The site on the transcriptional regulator MraZ from a SAR116 cluster bacterium posed a mixed chemical problem. Acidic side chains sat among greasy ones on a helix and its neighbouring loops, so a binder had to cover hydrophobic surface without leaving carboxylates buried and unpaired. All structures and binding effects here were computed, not measured.

Target sequence: MDLFLSTFENKIDRKGRLSVPAKYRAIFERNHTPLYLYKSLTSSCLEGCGIERISQIVDAIDQMDVLSEDTLTLQTMLSSAQEMKFDNEGRVMLSDDFIQYAELEEVALFSGIGRSFEIWNPAHWKPRDAKTRDNARNGKVPKLSFAGTHKQGNS

Starting minibinder: MTKLEKLYARNMKYVEQYASLAQQLKDAGGGDNAAELEKNIKAVKVDVIKSRRKWLYYMVQHGNQ

A model of the two together, with the target as the first chain:
Amino acid sequence: MDLFLSTFENKIDRKGRLSVPAKYRAIFERNHTPLYLYKSLTSSCLEGCGIERISQIVDAIDQMDVLSEDTLTLQTMLSSAQEMKFDNEGRVMLSDDFIQYAELEEVALFSGIGRSFEIWNPAHWKPRDAKTRDNARNGKVPKLSFAGTHKQGNS
Amino acid sequence: MTKLEKLYARNMKYVEQYASLAQQLKDAGGGDNAAELEKNIKAVKVDVIKSRRKWLYYMVQHGNQ
């Protein structure tokens, strides 16, 4: 299973081009999927994934009440999605809309979160990361429950 | 109308049909035609899902056209 892991920092050039980490580019190549970027619902950052993750989000919407606000919220998130094209140097061109939404300046931070990754202004990401680690030291670590540790779902 | 606009409009047509049937079921309060309304709602939901998938995948892949 291919996972987006680790953090990376890369510069954004004057044209809005951002180099995507080689380890992340390899995942898109192996899985034969474009990179899709969209605006995060919960933070001023971008989220990146392949078509498989987009399909999972669409499948989740299909299970929701047609008229629910959750359906509208997820449809709105997908409305910001853009298929990104890598240039010969492994860079993508960020739209002004994306740069503005994530408040990106001269440097972007990539944060791998498993099946997707995030792109942040480092000044926003670093305090959040520090707070999360501080909360964990103070005993606010969630109980881990892995698939199959209690019961198999349908088996 | 653009292809994106046509796909959205088709989805909204089915969403509106769904909303109308859902309201009729609520108004029926478990009366004699509730089973027919539930059957029709299920059928229209299929159309909502199909039309929504076409619209959303097109938008994700071609949304700036």

In the starting model, binder V15, Y18, A19, K45 and V48 gathered around the target loop carrying V66 and L67. On the binder's second helix, R52 and R53 faced the target's acidic D59/D62 patch, while Y57 and V60 lay further along, against target I51 and Y36 respectively.

## Design 1

E5Q+Q17E+K42A+Q61K was predicted to stabilize the complex. Binder positions 5, 17 and 42 made no steady contact before or after. Q61 had grazed target Y36, I51 and E83, whereas K61 grazed only E83. A positive charge near that acid may have helped, but its effect was not isolated. All four mutations were carried forward.

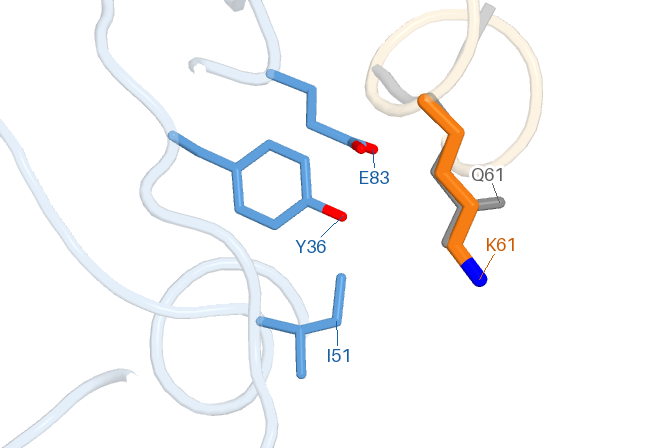
Q61K near target Y36, I51 and E83, with the old side chain gray, the new one orange and target residues blue. These views use one predicted model apiece and draw its polar contacts as dashes; some don't hold up in repeat predictions, and the text doesn't count them.

## Design 2

With K45Y+I49N+R53K+K61E, computed binding went down sharply. No reliable pose emerged. Binder K45 had rested on target V66, I49 on D62, and R53 had formed salt bridges with D59 and D62. K61E also put an acid near target E83. Any of these changes could have hurt, and Design 1 remained the best design so far.

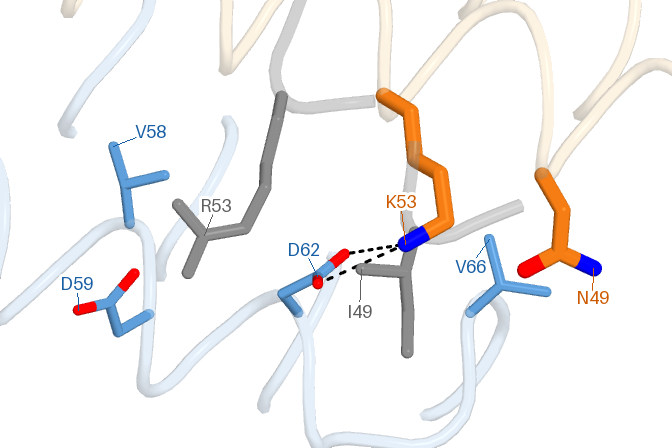
R53K and I49N with target V58, D59, D62 and V66.

## Design 3

M12Q gave a better predicted binder. Neither side chain at this first-helix position touched the target steadily, so its contacts offered no explanation. The mutation was kept.

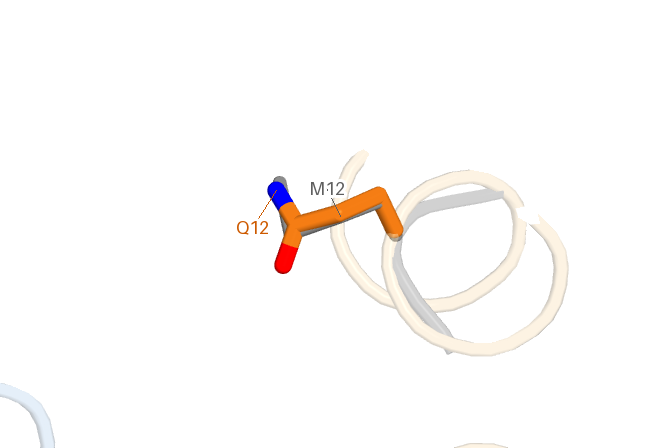
M12Q, with no target residue close enough to draw.

## Design 4

Predicted binding was far weaker for Y18F+R52A+Y57V+K61R, and the binder could not be placed with confidence. Alanine could not reproduce R52's salt bridge to target D62 or its hydrogen bond to Q75, and valine lacked the hydroxyl that Y57 offered target S55. The substitutions also altered Y18, on the target loop, and K61, which in Design 3 paired with target E83. That design stayed ahead.

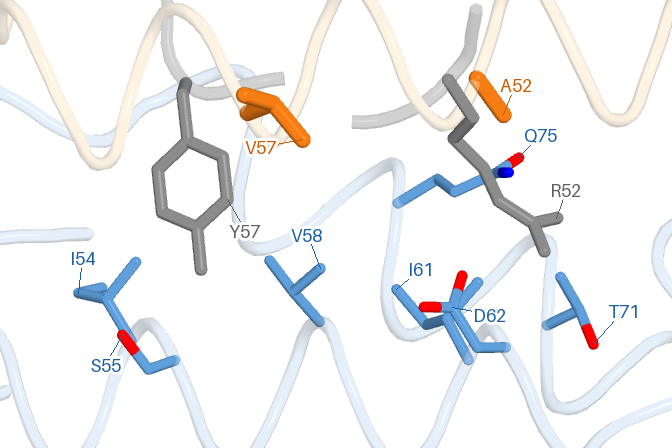
R52A and Y57V with target S55, V58, I61, D62 and Q75.

## Design 5

The modelled interface deteriorated badly with V15K+A19M+K45Y+N64Y. Binder V15 and K45 had lain against target V66, A19 against L67, and N64 against S79. Adding charge and bulk around the greasy loop may have crowded it, though the model was too uncertain to show this. The set was dropped.

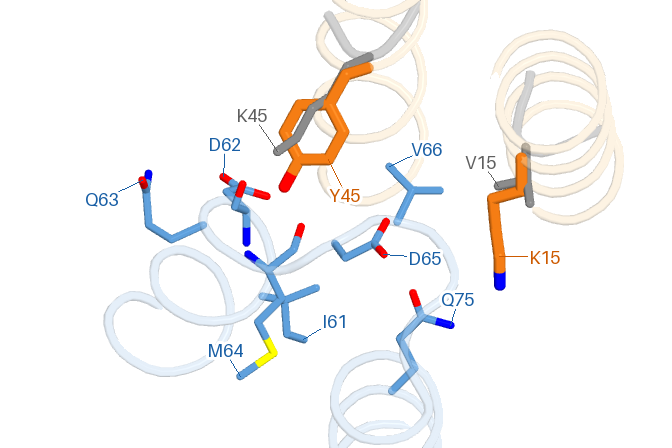
K45Y and V15K, laid onto the earlier design's pose, beside target residues I61 to V66.

## Design 6

Computed binding went up with E16D+A22V+V44A+V46P. Binder A22 had made no steady contact, but the larger V22 reached target L67, extending the hydrophobic cover of the loop. Positions 16, 44 and 46 stayed out of contact. Elsewhere, binder K45 gained a hydrogen bond to the backbone of target M64, while M59 lost its packing against target L78.

V22 was a plausible contributor, but the gain belonged to the whole set, including a proline that would normally strain a helix. This became the best design so far.

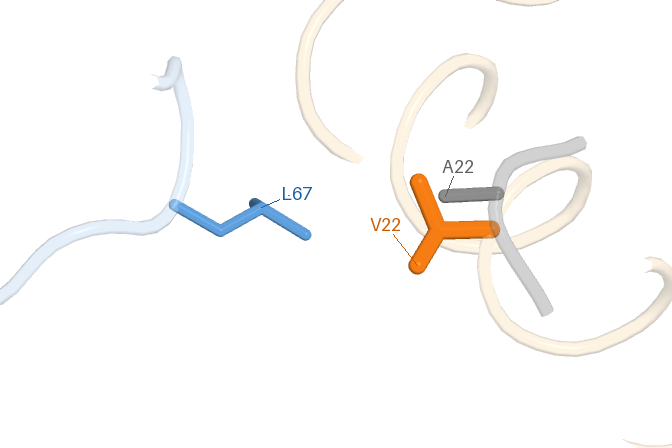
A22V beside target L67.

## Design 7

V15S+Y18F+R53L+V60I was a much poorer predicted binder, with no dependable pose. Serine offered target V66 less hydrophobic surface, and leucine could not pair with D59 or D62. Even the milder changes affected contacts: binder Y18 with the loop, and V60 with target Y36, I54 and A81. None was kept.

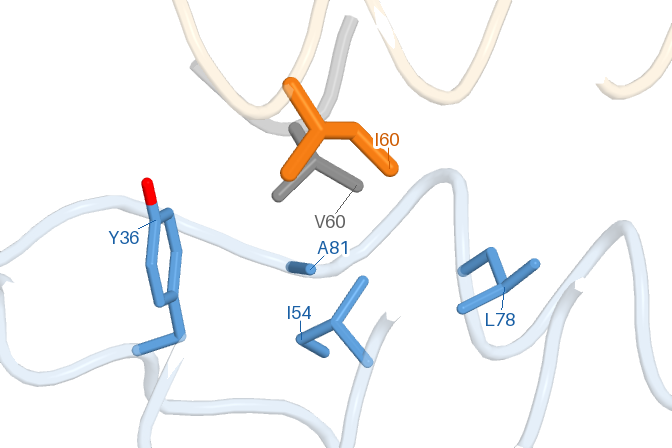
V60I among target Y36, I54, L78 and A81.

## Design 8

V48A+I49K+R53M+V60P was predicted to destabilize the complex severely. It shortened a side chain touching target V66, put a lysine by D62, removed R53's charge and placed proline where V60 had met target Y36. The new lysine apparently could not make up for the rest. No convincing pose remained, and the set was discarded.

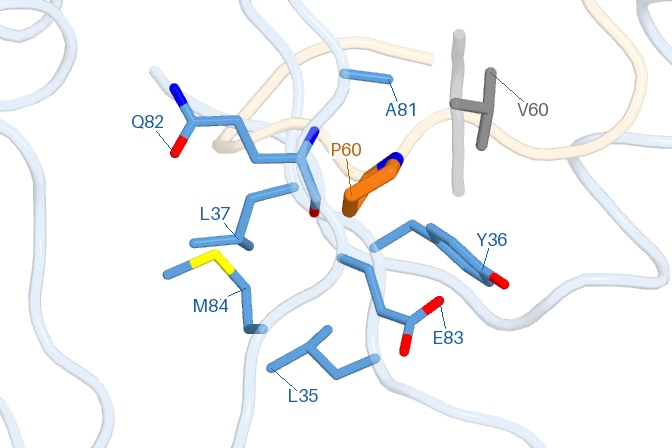
V60P, laid onto the earlier design's pose, near target Y36, A81, Q82 and E83.

## Design 9

For Y18L+I49V+Y57L+G63Y, computed binding fell steeply and the binder's placement became uncertain. Leucines replaced the rings that had covered target V66/L67 and I51/V58, forfeiting the hydroxyl that bonded to S55. Position 49 shrank beside target D62, while position 63 grew beside A81. Poorer shape matching was a possible cause. Design 6 kept its place.

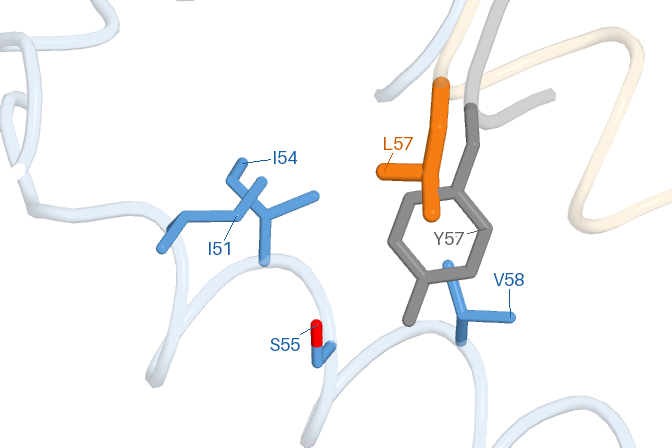
Y57L with target I51, I54, S55 and V58.

## Design 10

K6R left predicted binding essentially unchanged. The swap preserved the charge at a first-helix position with no steady target contact. Binder W55 lost its packing against target Q75, suggesting that this contact was dispensable. The mutation was not adopted.

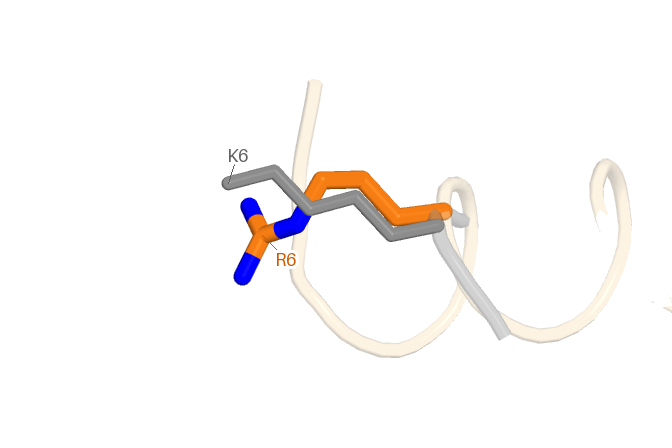
K6R, with no target residue within drawing range.

## Design 11

A19M+R52M+Y57L+K61M made predicted binding much weaker. Methionine might have mimicked R52's packing against target I61, but not its polar bonds to D62 and Q75. The variant also lost Y57's ring and hydroxyl, enlarged A19 beside target L67 and removed the charge near E83. It had no trustworthy pose and was set aside.

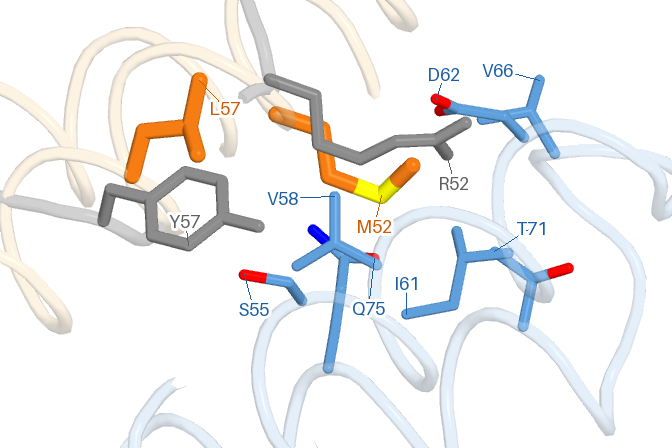
R52M and Y57L with target S55, V58, I61, D62 and Q75.

## Design 12

With V15D+R52H+R53M+V60I, the modelled interface deteriorated greatly. Both binder arginines facing target D62 gave way to largely uncharged residues, an acid replaced the valine against target V66, and position 60 grew. Mismatched charge was a likely problem, although no pose was firm enough to confirm it. The mutations were dropped.

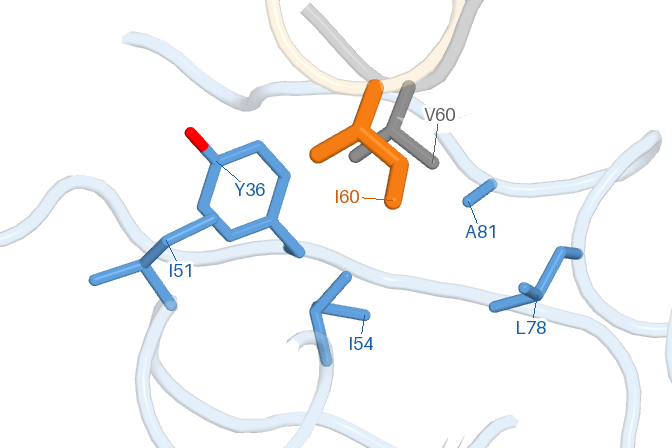
V60I, laid onto the earlier design's pose, among target Y36, I51, I54, L78 and A81.

## Design 13

Computed binding dropped heavily for R53L+W55L+Y57F+M59E, and its docking was unresolved. The changes removed the groups that had bonded to target D59, D62 and S55, shrank the side chain against Q75 and brought an acid next to S79. Their separate costs were unknown, and Design 6 was retained.

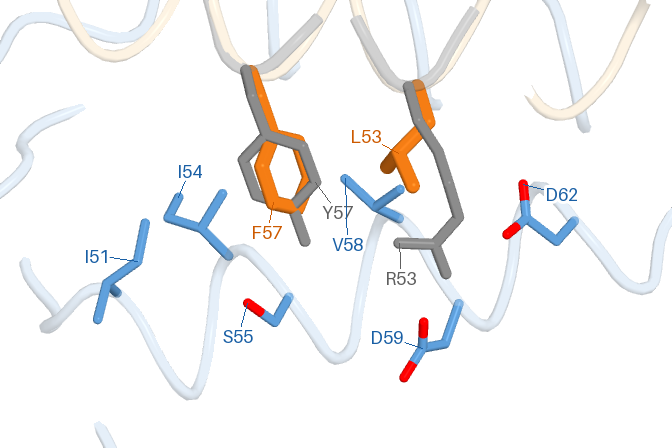
Y57F and R53L, laid onto the earlier design's pose, with target I51, S55, V58, D59 and D62.

## Design 14

V15L+Y18L+L56F+G63A produced a far poorer predicted binder. Positions 15 and 18 stayed hydrophobic but changed shape against the target loop. Binder L56 had only brushed target V58, I61 and L78, and G63 had brushed A81; both grew larger. The lack of a credible pose hinted that greasiness alone was insufficient. The set was not kept.

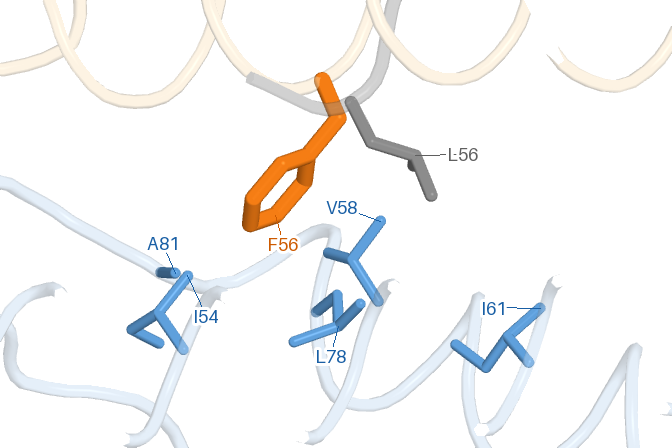
L56F among target I54, V58, I61, L78 and A81.

## Design 15

S20D made little difference to computed binding. Neither serine nor aspartate at this first-helix position contacted the target steadily, which probably explained why the extra charge was tolerated. It was not carried forward.

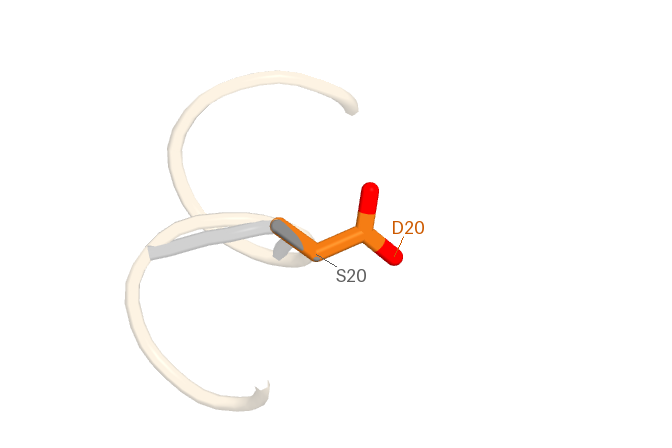
S20D, with no target residue near enough to show.

## Design 16

R53K alone was predicted to destabilize the complex strongly. Yet binder K53 still lay against target V58 and formed salt bridges with D59 and D62, so the contacts did not explain the loss. Arginine's flat guanidinium group can donate hydrogen bonds in more directions than lysine's amine, and may have spanned the two acids better. That would also fit the poor showing of the variants with leucine or methionine here. R53 stayed.

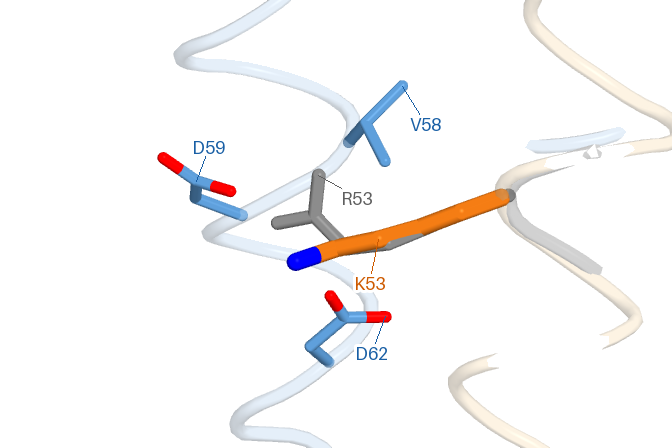
R53K with target V58, D59 and D62.

## Design 17

Predicted binding was much weaker with I49F+W55Y+Y57F+K61E. Binder F49 added a contact with target V66, but V15 and K45 lost theirs, and K45's hydrogen bond to target M64 disappeared. The larger ring may have displaced them.

F57 kept the packing against target I51 and V58 but could not hydrogen-bond to S55. Y55 made no steady contact, E61 sat near the like-charged target E83, and M59 regained target L78. The set was rejected.

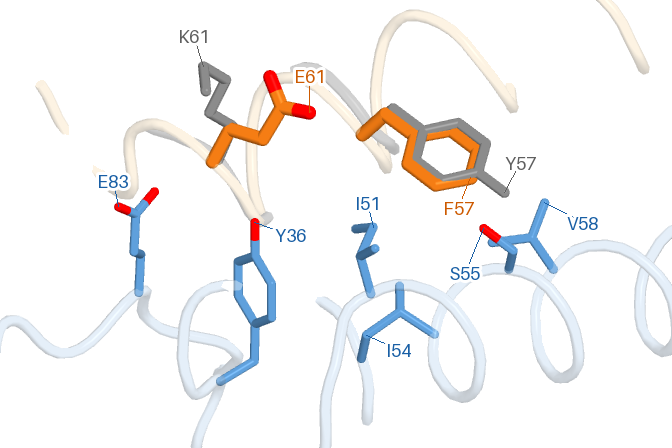
Y57F and K61E with target Y36, I51, S55, V58 and E83.

## Design 18

I49R+V60I+G63Y+N64D sent computed binding far down. Binder R49 touched target D62 without forming a salt bridge. I60 gained a backbone hydrogen bond with target E83 but lost I54, and Y63 settled against Q82. D64 lost the hydrogen bond that N64 had made to the backbone of target S79, and W55 left Q75. The new contacts apparently did not offset the losses.

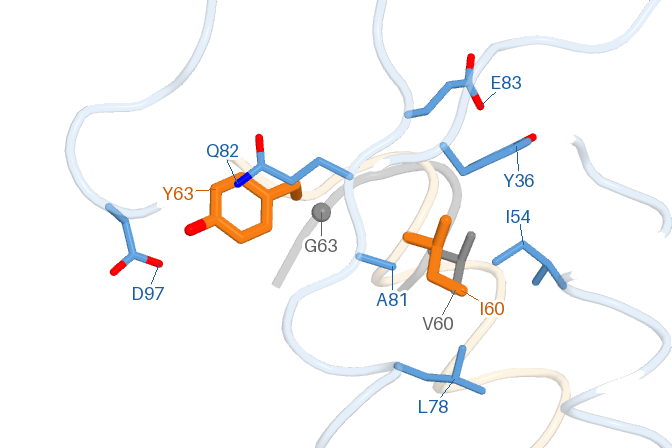
V60I and G63Y with target Y36, I54, A81, Q82 and E83.

## What the predictions favored

Design 6 was the best overall, a far better predicted binder than the start, with a confidently modelled interface. It carried E5Q+M12Q+E16D+Q17E+A22V+K42A+V44A+V46P+Q61K.

Final sequence: MTKLQKLYARNQKYVDEYASLVQQLKDAGGGDNAAELEKNIAAAKPDVIKSRRKWLYYMVKHGNQ

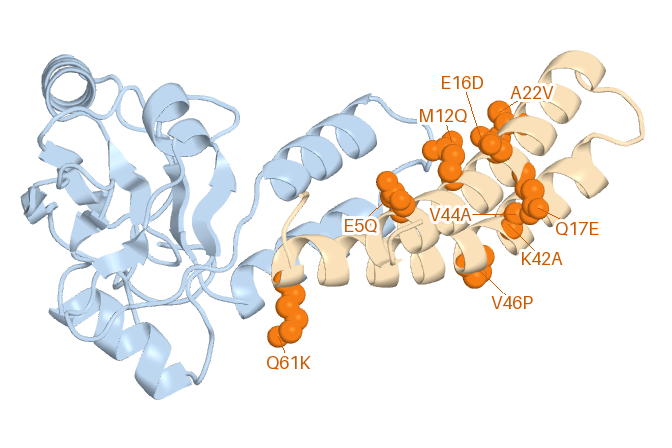
The final complex, with the target pale blue, the binder pale orange and side chains that differ from the start as orange spheres.

The clearest preference was for arginine at binder position 53, facing target D59 and D62, where even lysine was costly. The other preferences rested on contacts and combined mutations, so they were less certain.

The predictions favored R52 against target D62 and Q75, and Y57 with its ring on I51 and V58 and its hydroxyl on S55. Around target V66 and L67, they favored compact hydrophobic residues at binder positions 15, 19, 22 and 48, alongside Y18, with K45 reaching the backbone of target M64. I49 against target D62, V60 against Y36, I54 and A81, and N64 bonding to the backbone of S79 rounded out the preferred interface.

They argued against replacing either central arginine, stripping Y57's hydroxyl, placing an acid near target E83, or adding charge or bulk at the binder positions already fitted closely around V66 and L67.